# Fitting a minibinder to a DUF2203 protein

How does a small protein grip a surface where greasy side chains, charged groups and exposed backbone lie side by side? Covering hydrocarbon is usually rewarded, but a polar group that loses its water needs a new partner. That is the problem posed by our target, a DUF2203 domain-containing protein from Actinomycetes.

The target sequence: MFTLAQARHLVATLRPRIDELIRLRADLAELRVDLAEHGISALGGLAEVKALEARLHAVLEEIHQHDIQVKGIAPVLLDFPGERGGRAVLWCWLEGDDEVRWYHRVECGFAGRRPV

The starting minibinder, 74 residues long: SGNVWVFFDVNPEPGDEQLDFTLIGEVDDEDIDFLAFLTRIMVQVKFPDLDVDDFEITAEKNDDGNTVIVAKKQ

Co-folded model of the target and the binder:
């Protein structure tokens, strides 16, 4: 269970890992397309694919250990279980956000997002 | 592209023979293989007691027109 302030602090603490997740995802997407279409890539070959996959797994595992709900990774969407006005909510961070600025009731999903 | 595919409505339970992951929004056919790969990684992270290699991962459209990534135990 996170307060808004706790969710914001954890995002700031994890920001280097979140940024790494985004880079790894982007590199893997490009590398997989390059190898499938051309058999070569400026990013490397099959060994580099496997290394990036292993690192992606490790970064996701590190983020997941913080009781964060990772709802997506393209784009990155992080939900933090919390409470507002006696109701269960999720504090939401979406790729591109500078901090947690949104929430929704647990039962309403992403469509129910509103500003904090 | 301009697709929003990320709102996983994840409903897996350990021990299930099938896990469903709903991608909400438009999903291009060219993205499905990469999204299935990402789904496989997420299953390994979220459910480390599952052997993800026991599952076949496919994509289907549901009645709402959203894509569902389905991992079915073989």
């Amino acid at each position: 269970m996170f307060t808004l302030a706790q969710a914001r602090h954890l995002v700031a603490t994890l920001r280097p890992r979140i940024d790494e997740l985004i880079r790894l995802r982007a590199d893997l997407a490009e590398l997989r397309v390059d190898l499938a279409e051309h058999g070569i890539s400026a990013l490397g070959g099959l060994a580099e694919v496997k290394a990036l996959e292993a690192r992606l797994h490790a970064v996701l595992e590190e983020i997941h250990q913080h009781d964060i709900q990772v709802k997506g990774i393209a784009p990155v969407l992080l939900d933090f279980p919390g409470e507002r006005g006696g109701r269960a909510v999720l504090w939401c961070w979406l790729e591109g956000d500078d901090e947690v600025r949104w929430y929704h009731r647990v039962e309403c999903g992403f469509a129910g997002r509103r500003p904090v | 592209s301009g697709n929003v595919w990320v709102f996983f409505d994840v409903n897996p339970e350990p021990g299930d023979e099938q896990l469903d992951f709903t991608l909400i929004g438009e999903v291009d056919d060219e993205d499905i293989d990469f999204l299935a790969f990402l789904t496989r990684i997420m299953v390994q992270v979220k459910f480390p007691d599952l052997d993800v290699d026991d599952f076949e991962i496919t994509a289907e459209k549901n009645d709402d027109g959203n894509t569902v990534i389905v991992a079915k135990k073989q």

Nothing here is measured: the structures are computed, and every binding outcome is inferred from them.

At the start, the binder's first strand runs beside target Lys71 and Gly72, while its first helix lies against the target's helices. Each trial mutates the reference, the best binder so far, and is judged against it. Only improvements carry forward.

## Phe8 to Ile and Lys46 to Tyr

Does this pair favour binding or disfavour it? Neither, the prediction suggests. On the first strand, Ile8 still touches target Lys71 but lacks the phenylalanine's backbone hydrogen bond to it and contact with target Gly72. On the helix, Tyr46 copies the lysine, meeting target His64 and bonding to the backbone of target Val70.

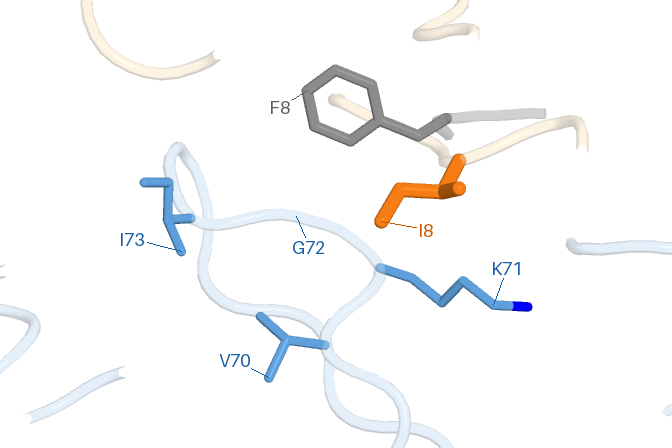
Phe8 to Ile beside target Lys71 and Gly72, with the old side chain gray, the new one orange and target residues blue. Dashes in these pictures mark polar contacts in a single prediction; the description keeps to bonds found in a majority of the models.

## Lys46 to Tyr

What is the expected outcome of Lys46 to Tyr alone? Probably unchanged binding. Tyrosine keeps the hydrogen bond to target Val70 and now leans on that residue instead of target His64. Both side chains can donate a hydrogen bond, which may explain the tie.

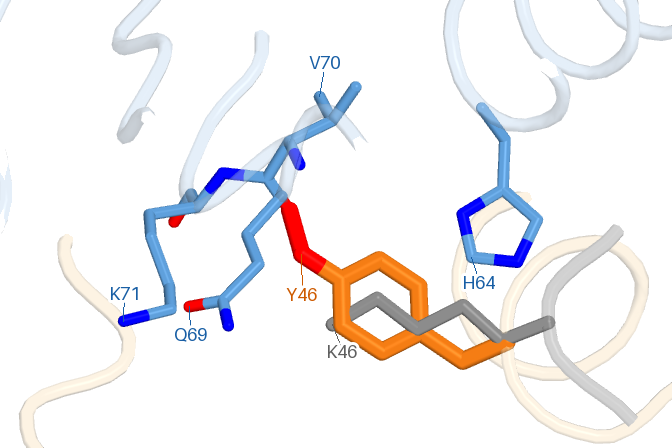
Lys46 to Tyr beside target His64 and Val70.

## Val6 to Ala, Leu35 to Phe and Lys46 to Tyr

How do these three mutations change binding? They are predicted to boost it, giving a new reference. Where Val6 only grazes the target, Ala6 makes a backbone hydrogen bond with target Ala74. Phe35 reaches the same alanine from the helix, where leucine has no lasting contact. Tyr46 keeps the lysine's partners and is neutral alone, so the gain plausibly involves position 6, position 35 or both.

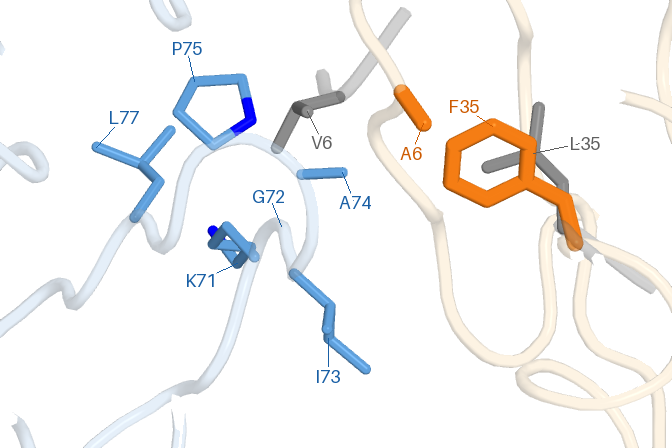
Val6 to Ala and Leu35 to Phe around target Ile73 and Ala74.

## Trp5 to Gln and Phe8 to Ile

Does replacing these two strand aromatics favour binding or disfavour it? It favours it in the model, and both mutations stay. Trp5 touches target Pro75, Leu94 and Phe110, whereas Gln5 retains only the proline. Ile8 preserves the contact and backbone bond with target Lys71. These contacts do not explain the gain.

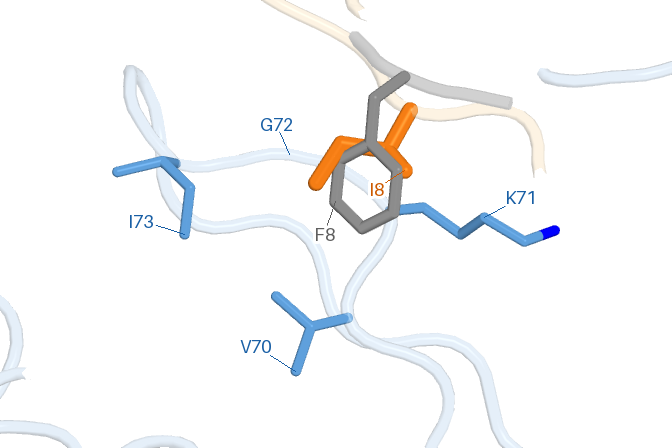
Phe8 to Ile along target Val70 through Ile73.

## Phe21 to Met

What should we expect from Phe21 to Met? Probably improved binding, so methionine joins the reference. Both residues reach target Ile73 from the second strand, but now binder Phe35 touches it too, and binder Ile41 meets target Glu53. A flexible chain may let its neighbours settle more snugly than a rigid ring does.

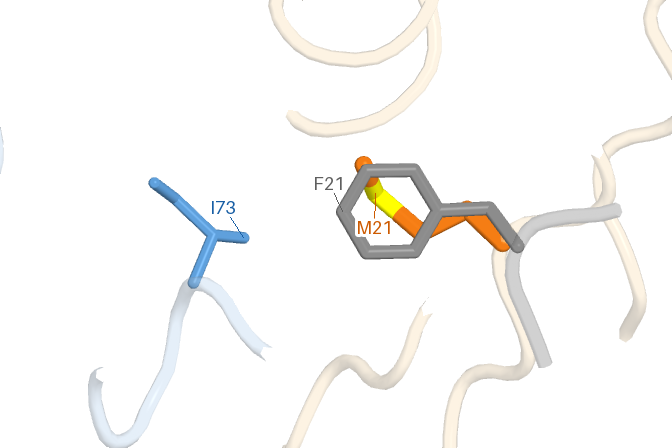
Phe21 to Met beside target Ile73.

## Phe37 to Asp

What does Phe37 to Asp do to binding? It boosts predicted binding and is kept. This helix position gives up ring contacts with target Leu28 and Glu53 for a salt bridge with target Arg32. The attraction may outweigh the cost of placing another negative charge near Glu53, or shedding the bulky ring may itself help.

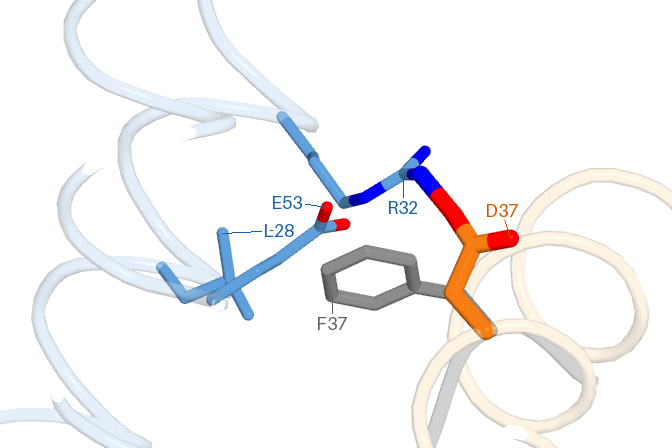
Phe37 to Asp among target Leu28, Arg32 and Glu53.

## Phe7 to Ser

Does Phe7 to Ser favour binding or disfavour it? It is predicted to disfavour it. From the first strand, phenylalanine rests against target Pro75 and Leu77. Serine loses both and merely brushes target Lys71 and Gly72, presumably leaving a nonpolar patch uncovered.

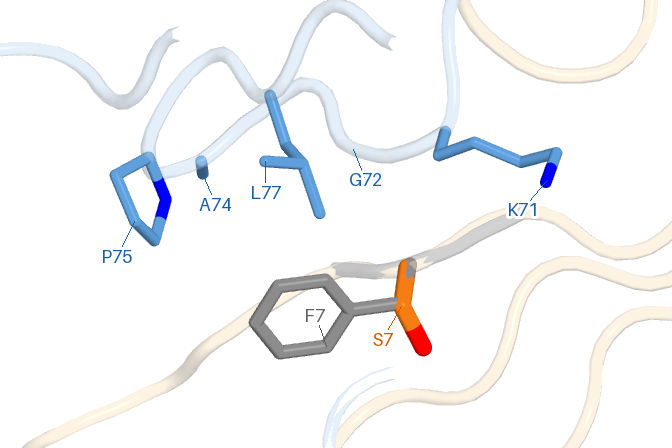
Phe7 to Ser near target Lys71, Gly72, Pro75 and Leu77.

## Phe7 to Tyr

What is the expected outcome of Phe7 to Tyr? Probably unchanged binding, so phenylalanine stays. Tyrosine covers target Pro75 and Leu77 as well, suggesting that the ring does the work and the hydroxyl is tolerated.

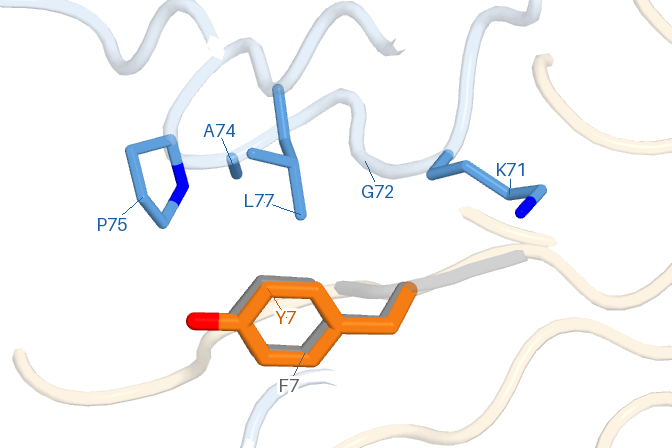
Phe7 to Tyr beside target Pro75 and Leu77.

## Phe7 to Val

How does Phe7 to Val change binding? It severely erodes predicted binding. Like serine, valine loses target Pro75 and Leu77, so being hydrophobic seems insufficient without the ring's reach. The contacts do not show why valine suffers more than serine.

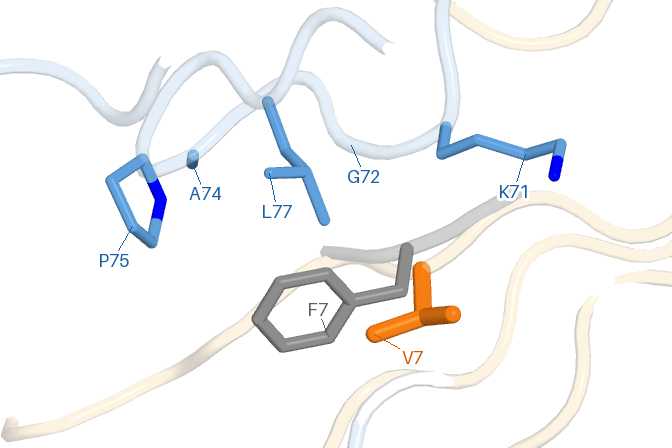
Phe7 to Val near target Ala74, Pro75 and Leu77.

## Ile8 to Arg and Ile41 to Leu

Do these mutations favour binding or disfavour it? They strongly disfavour it in the model. Arg8 keeps the backbone bond to target Lys71 and adds a hydrogen bond to target Val70, but loses target Gly72. On the helix, Leu41 trades target His57 for Leu56. Binder Phe7 also leaves target Pro75, and binder Met21 leaves target Ile73. We cannot divide the blame between the mutations.

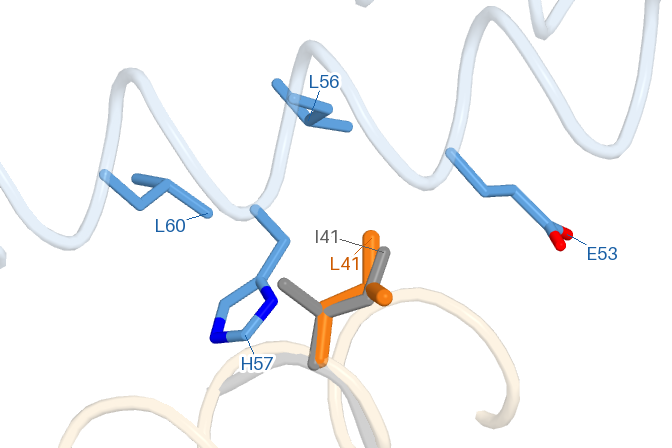
Ile41 to Leu among target Glu53, Leu56 and His57.

## Leu38 to Tyr and Tyr46 to Thr

What should we expect from this pair on the helix? Probably unchanged binding. Leu38 touches only target Ile73, while Tyr38 also reaches target Arg25, Leu56 and Leu60. Thr46, however, loses the bond to target Val70 and scarcely reaches target His64. A gain and a loss may cancel, or neither may matter much.

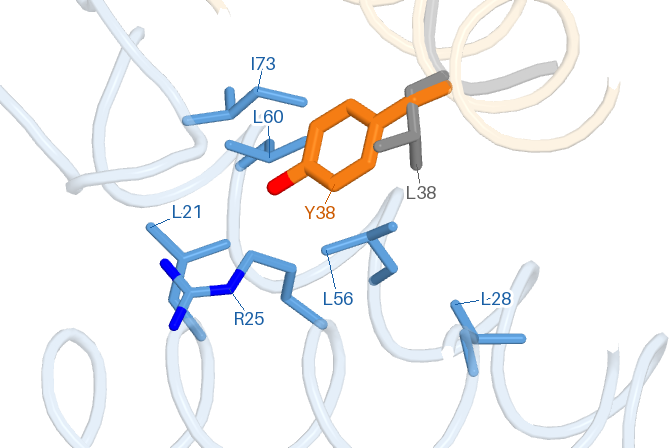
Leu38 to Tyr among target Arg25, Leu56, Leu60 and Ile73.

## Ile8 to Val

What does Ile8 to Val do to binding? It leaves predicted binding about as it is. Valine keeps the contact and backbone bond with target Lys71 but loses target Gly72. Target Ile73 meanwhile exchanges binder Met21, Phe35 and Leu38 for binder Met42. Isoleucine and valine are both beta-branched and suit strands, which may explain the tolerance.

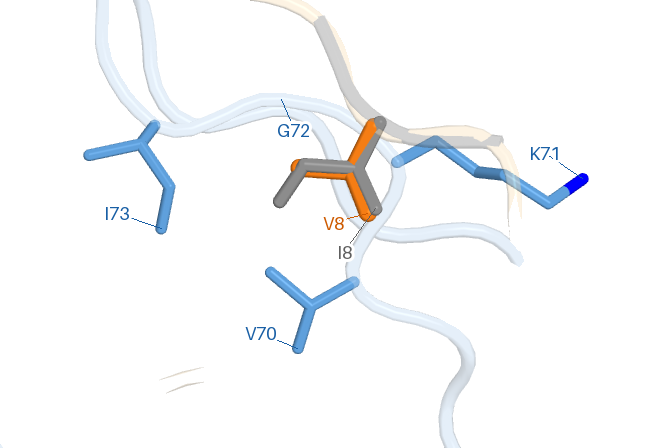
Ile8 to Val beside target Lys71, Gly72 and Ile73.

## Ile8 to Lys

Does Ile8 to Lys favour binding or disfavour it? It disfavours it, by prediction. Lysine keeps the backbone bond with target Lys71 and adds a hydrogen bond to target Val70, yet no longer nestles against target Lys71 and Gly72. Together with the arginine trial, this suggests that positive charge is unwelcome beside the target's lysine.

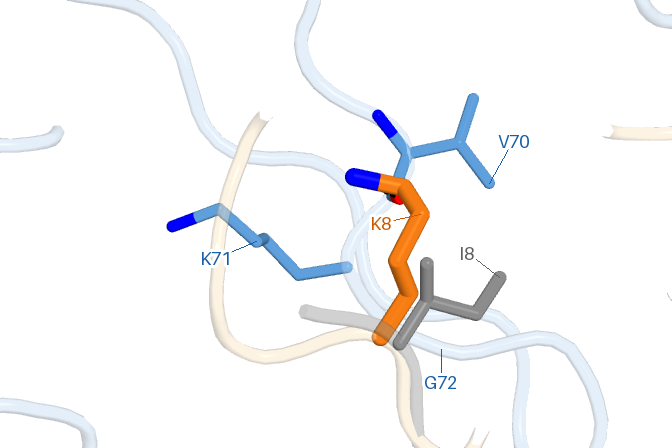
Ile8 to Lys beside target Val70, Lys71 and Gly72.

## Asp37 to Val and Tyr46 to Asn

What is the expected outcome of these two helix mutations? Probably improved binding, and both enter the reference. Val37 gives up the salt bridge with target Arg32 but lies against target Glu53 without charge repulsion. Asn46 loses the bond to target Val70 and only skims target His64. Relief of repulsion is a plausible cause, though neither mutation is tested alone.

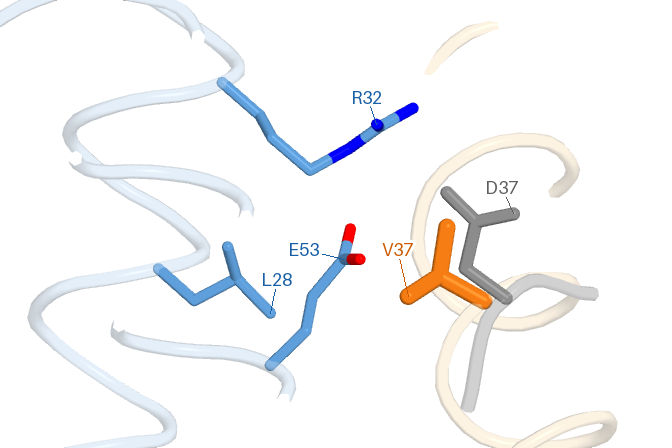
Asp37 to Val among target Leu28, Arg32 and Glu53.

## Gln5 to Asn, Ile8 to Val and Asp33 to Glu

How does this trio change binding? It leaves modelled binding much the same. Asn5 still touches target Pro75, and Val8 holds target Lys71 while losing Gly72. On the helix, the longer Glu33 forms a salt bridge with target Arg32, which aspartate hardly reaches. Competition from water may limit what that bridge is worth.

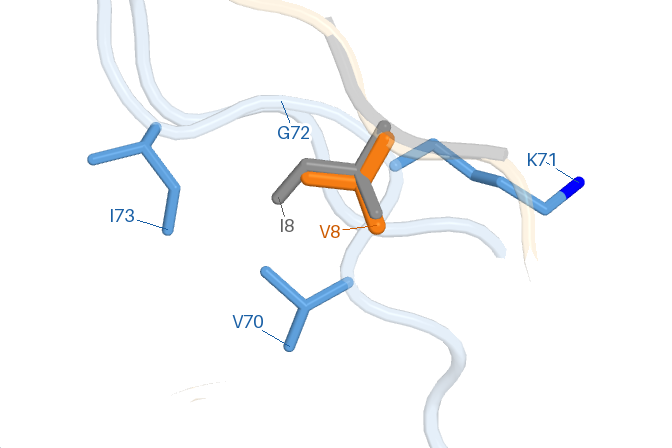
Ile8 to Val along target Val70 through Ile73.

## Gln5 to Asn

Does Gln5 to Asn alone favour binding or disfavour it? Neither, it seems from the prediction. The shorter amide still meets target Pro75, so glutamine's extra length appears unimportant.

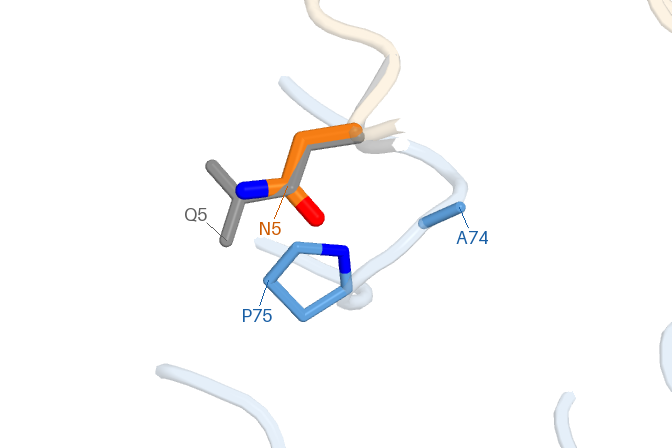
Gln5 to Asn beside target Ala74 and Pro75.

## Phe7 to Val, Phe34 to Tyr and Ile41 to Tyr

What should we expect from these three together? Probably much diminished binding. In the reference, Phe7 covers target Pro75 and Leu77, Phe34 meets target Leu28, Ala29 and Arg32, and Ile41 meets target Glu53, Leu56 and His57. The mutant cannot be placed reliably on the target, so its contacts are unknown. Val7 is very damaging by itself in an earlier trial, which leaves the tyrosines' role open.

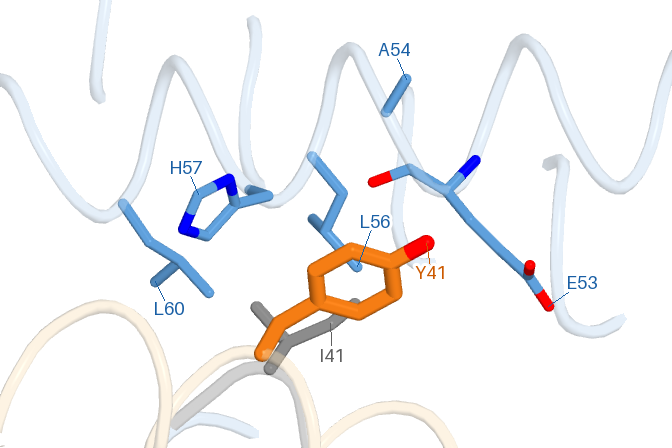
Ile41 to Tyr near target Glu53, Leu56 and His57.

## Phe34 to Asn and Ile41 to Val

What does this pair do to binding? It erodes predicted binding. Asn34 keeps target Arg32 but loses Leu28 and Ala29, while Val41 keeps target His57 but loses Glu53 and Leu56. Both side chains shrink, and thinner nonpolar coverage of the target's helices is the likely shared cost.

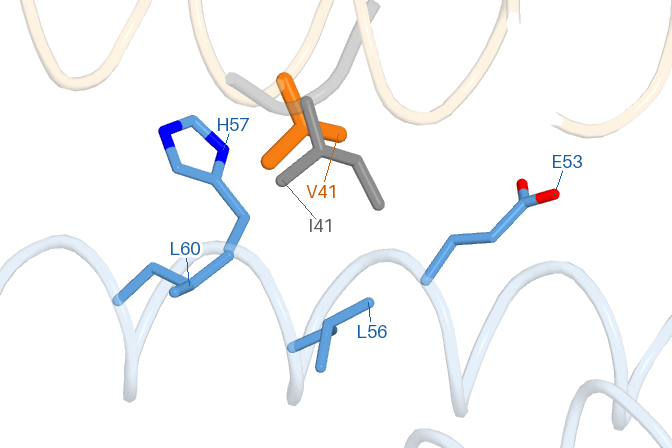
Ile41 to Val among target Glu53, Leu56 and His57.

## Gln5 to Leu

Does Gln5 to Leu favour binding or disfavour it? Neither, in the model, so glutamine stays. Leucine touches target Pro75 just as the amides do, and its greater hydrophobicity brings no evident benefit.

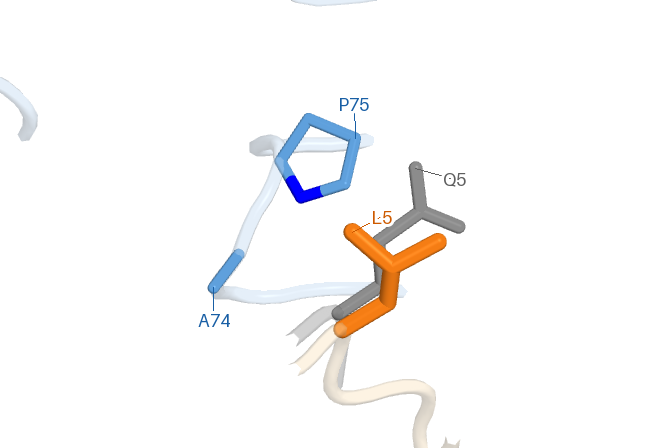
Gln5 to Leu beside target Ala74 and Pro75.

## What this target wants

The best design overall carries Trp5 to Gln, Val6 to Ala, Phe8 to Ile, Phe21 to Met, Leu35 to Phe, Phe37 to Val and Lys46 to Asn. It is predicted to bind far better than the start, with a confidently modelled interface.

Its sequence: SGNVQAFIDVNPEPGDEQLDMTLIGEVDDEDIDFFAVLTRIMVQVNFPDLDVDDFEITAEKNDDGNTVIVAKKQ

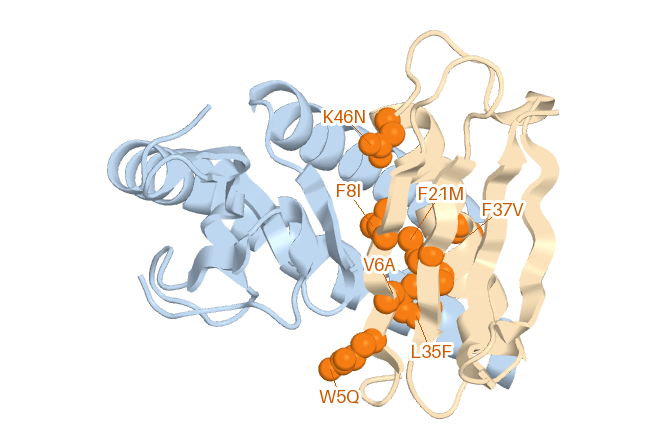
The final complex, with the target pale blue, the binder pale orange and side chains that differ from the start as orange spheres.

Along the binder's first strand, the predictions favour backbone pairing: Ala6 with target Ile73 and Ala74, and isoleucine or valine at position 8 with target Lys71. Between them, position 7 needs phenylalanine or tyrosine over target Pro75 and Leu77. Position 5 accepts glutamine, asparagine or leucine.

Elsewhere they favour nonpolar coverage. Binder Met21, Phe35 and Leu38 gather around target Ile73, and binder Phe34 covers target Leu28 and Ala29. Binder Ile41, Met42 and Val45 line the target helix bearing Leu56, His57 and Leu60. The best design places a modest, uncharged side chain at position 37 and does without a hydrogen bond from position 46.

The predictions argue against a small residue at binder position 7, a positive charge at position 8, and shrinking positions 34 and 41 together. An extra hydrogen bond or salt bridge does not reliably improve computed binding here, so it is a poor reason to give up close nonpolar contact.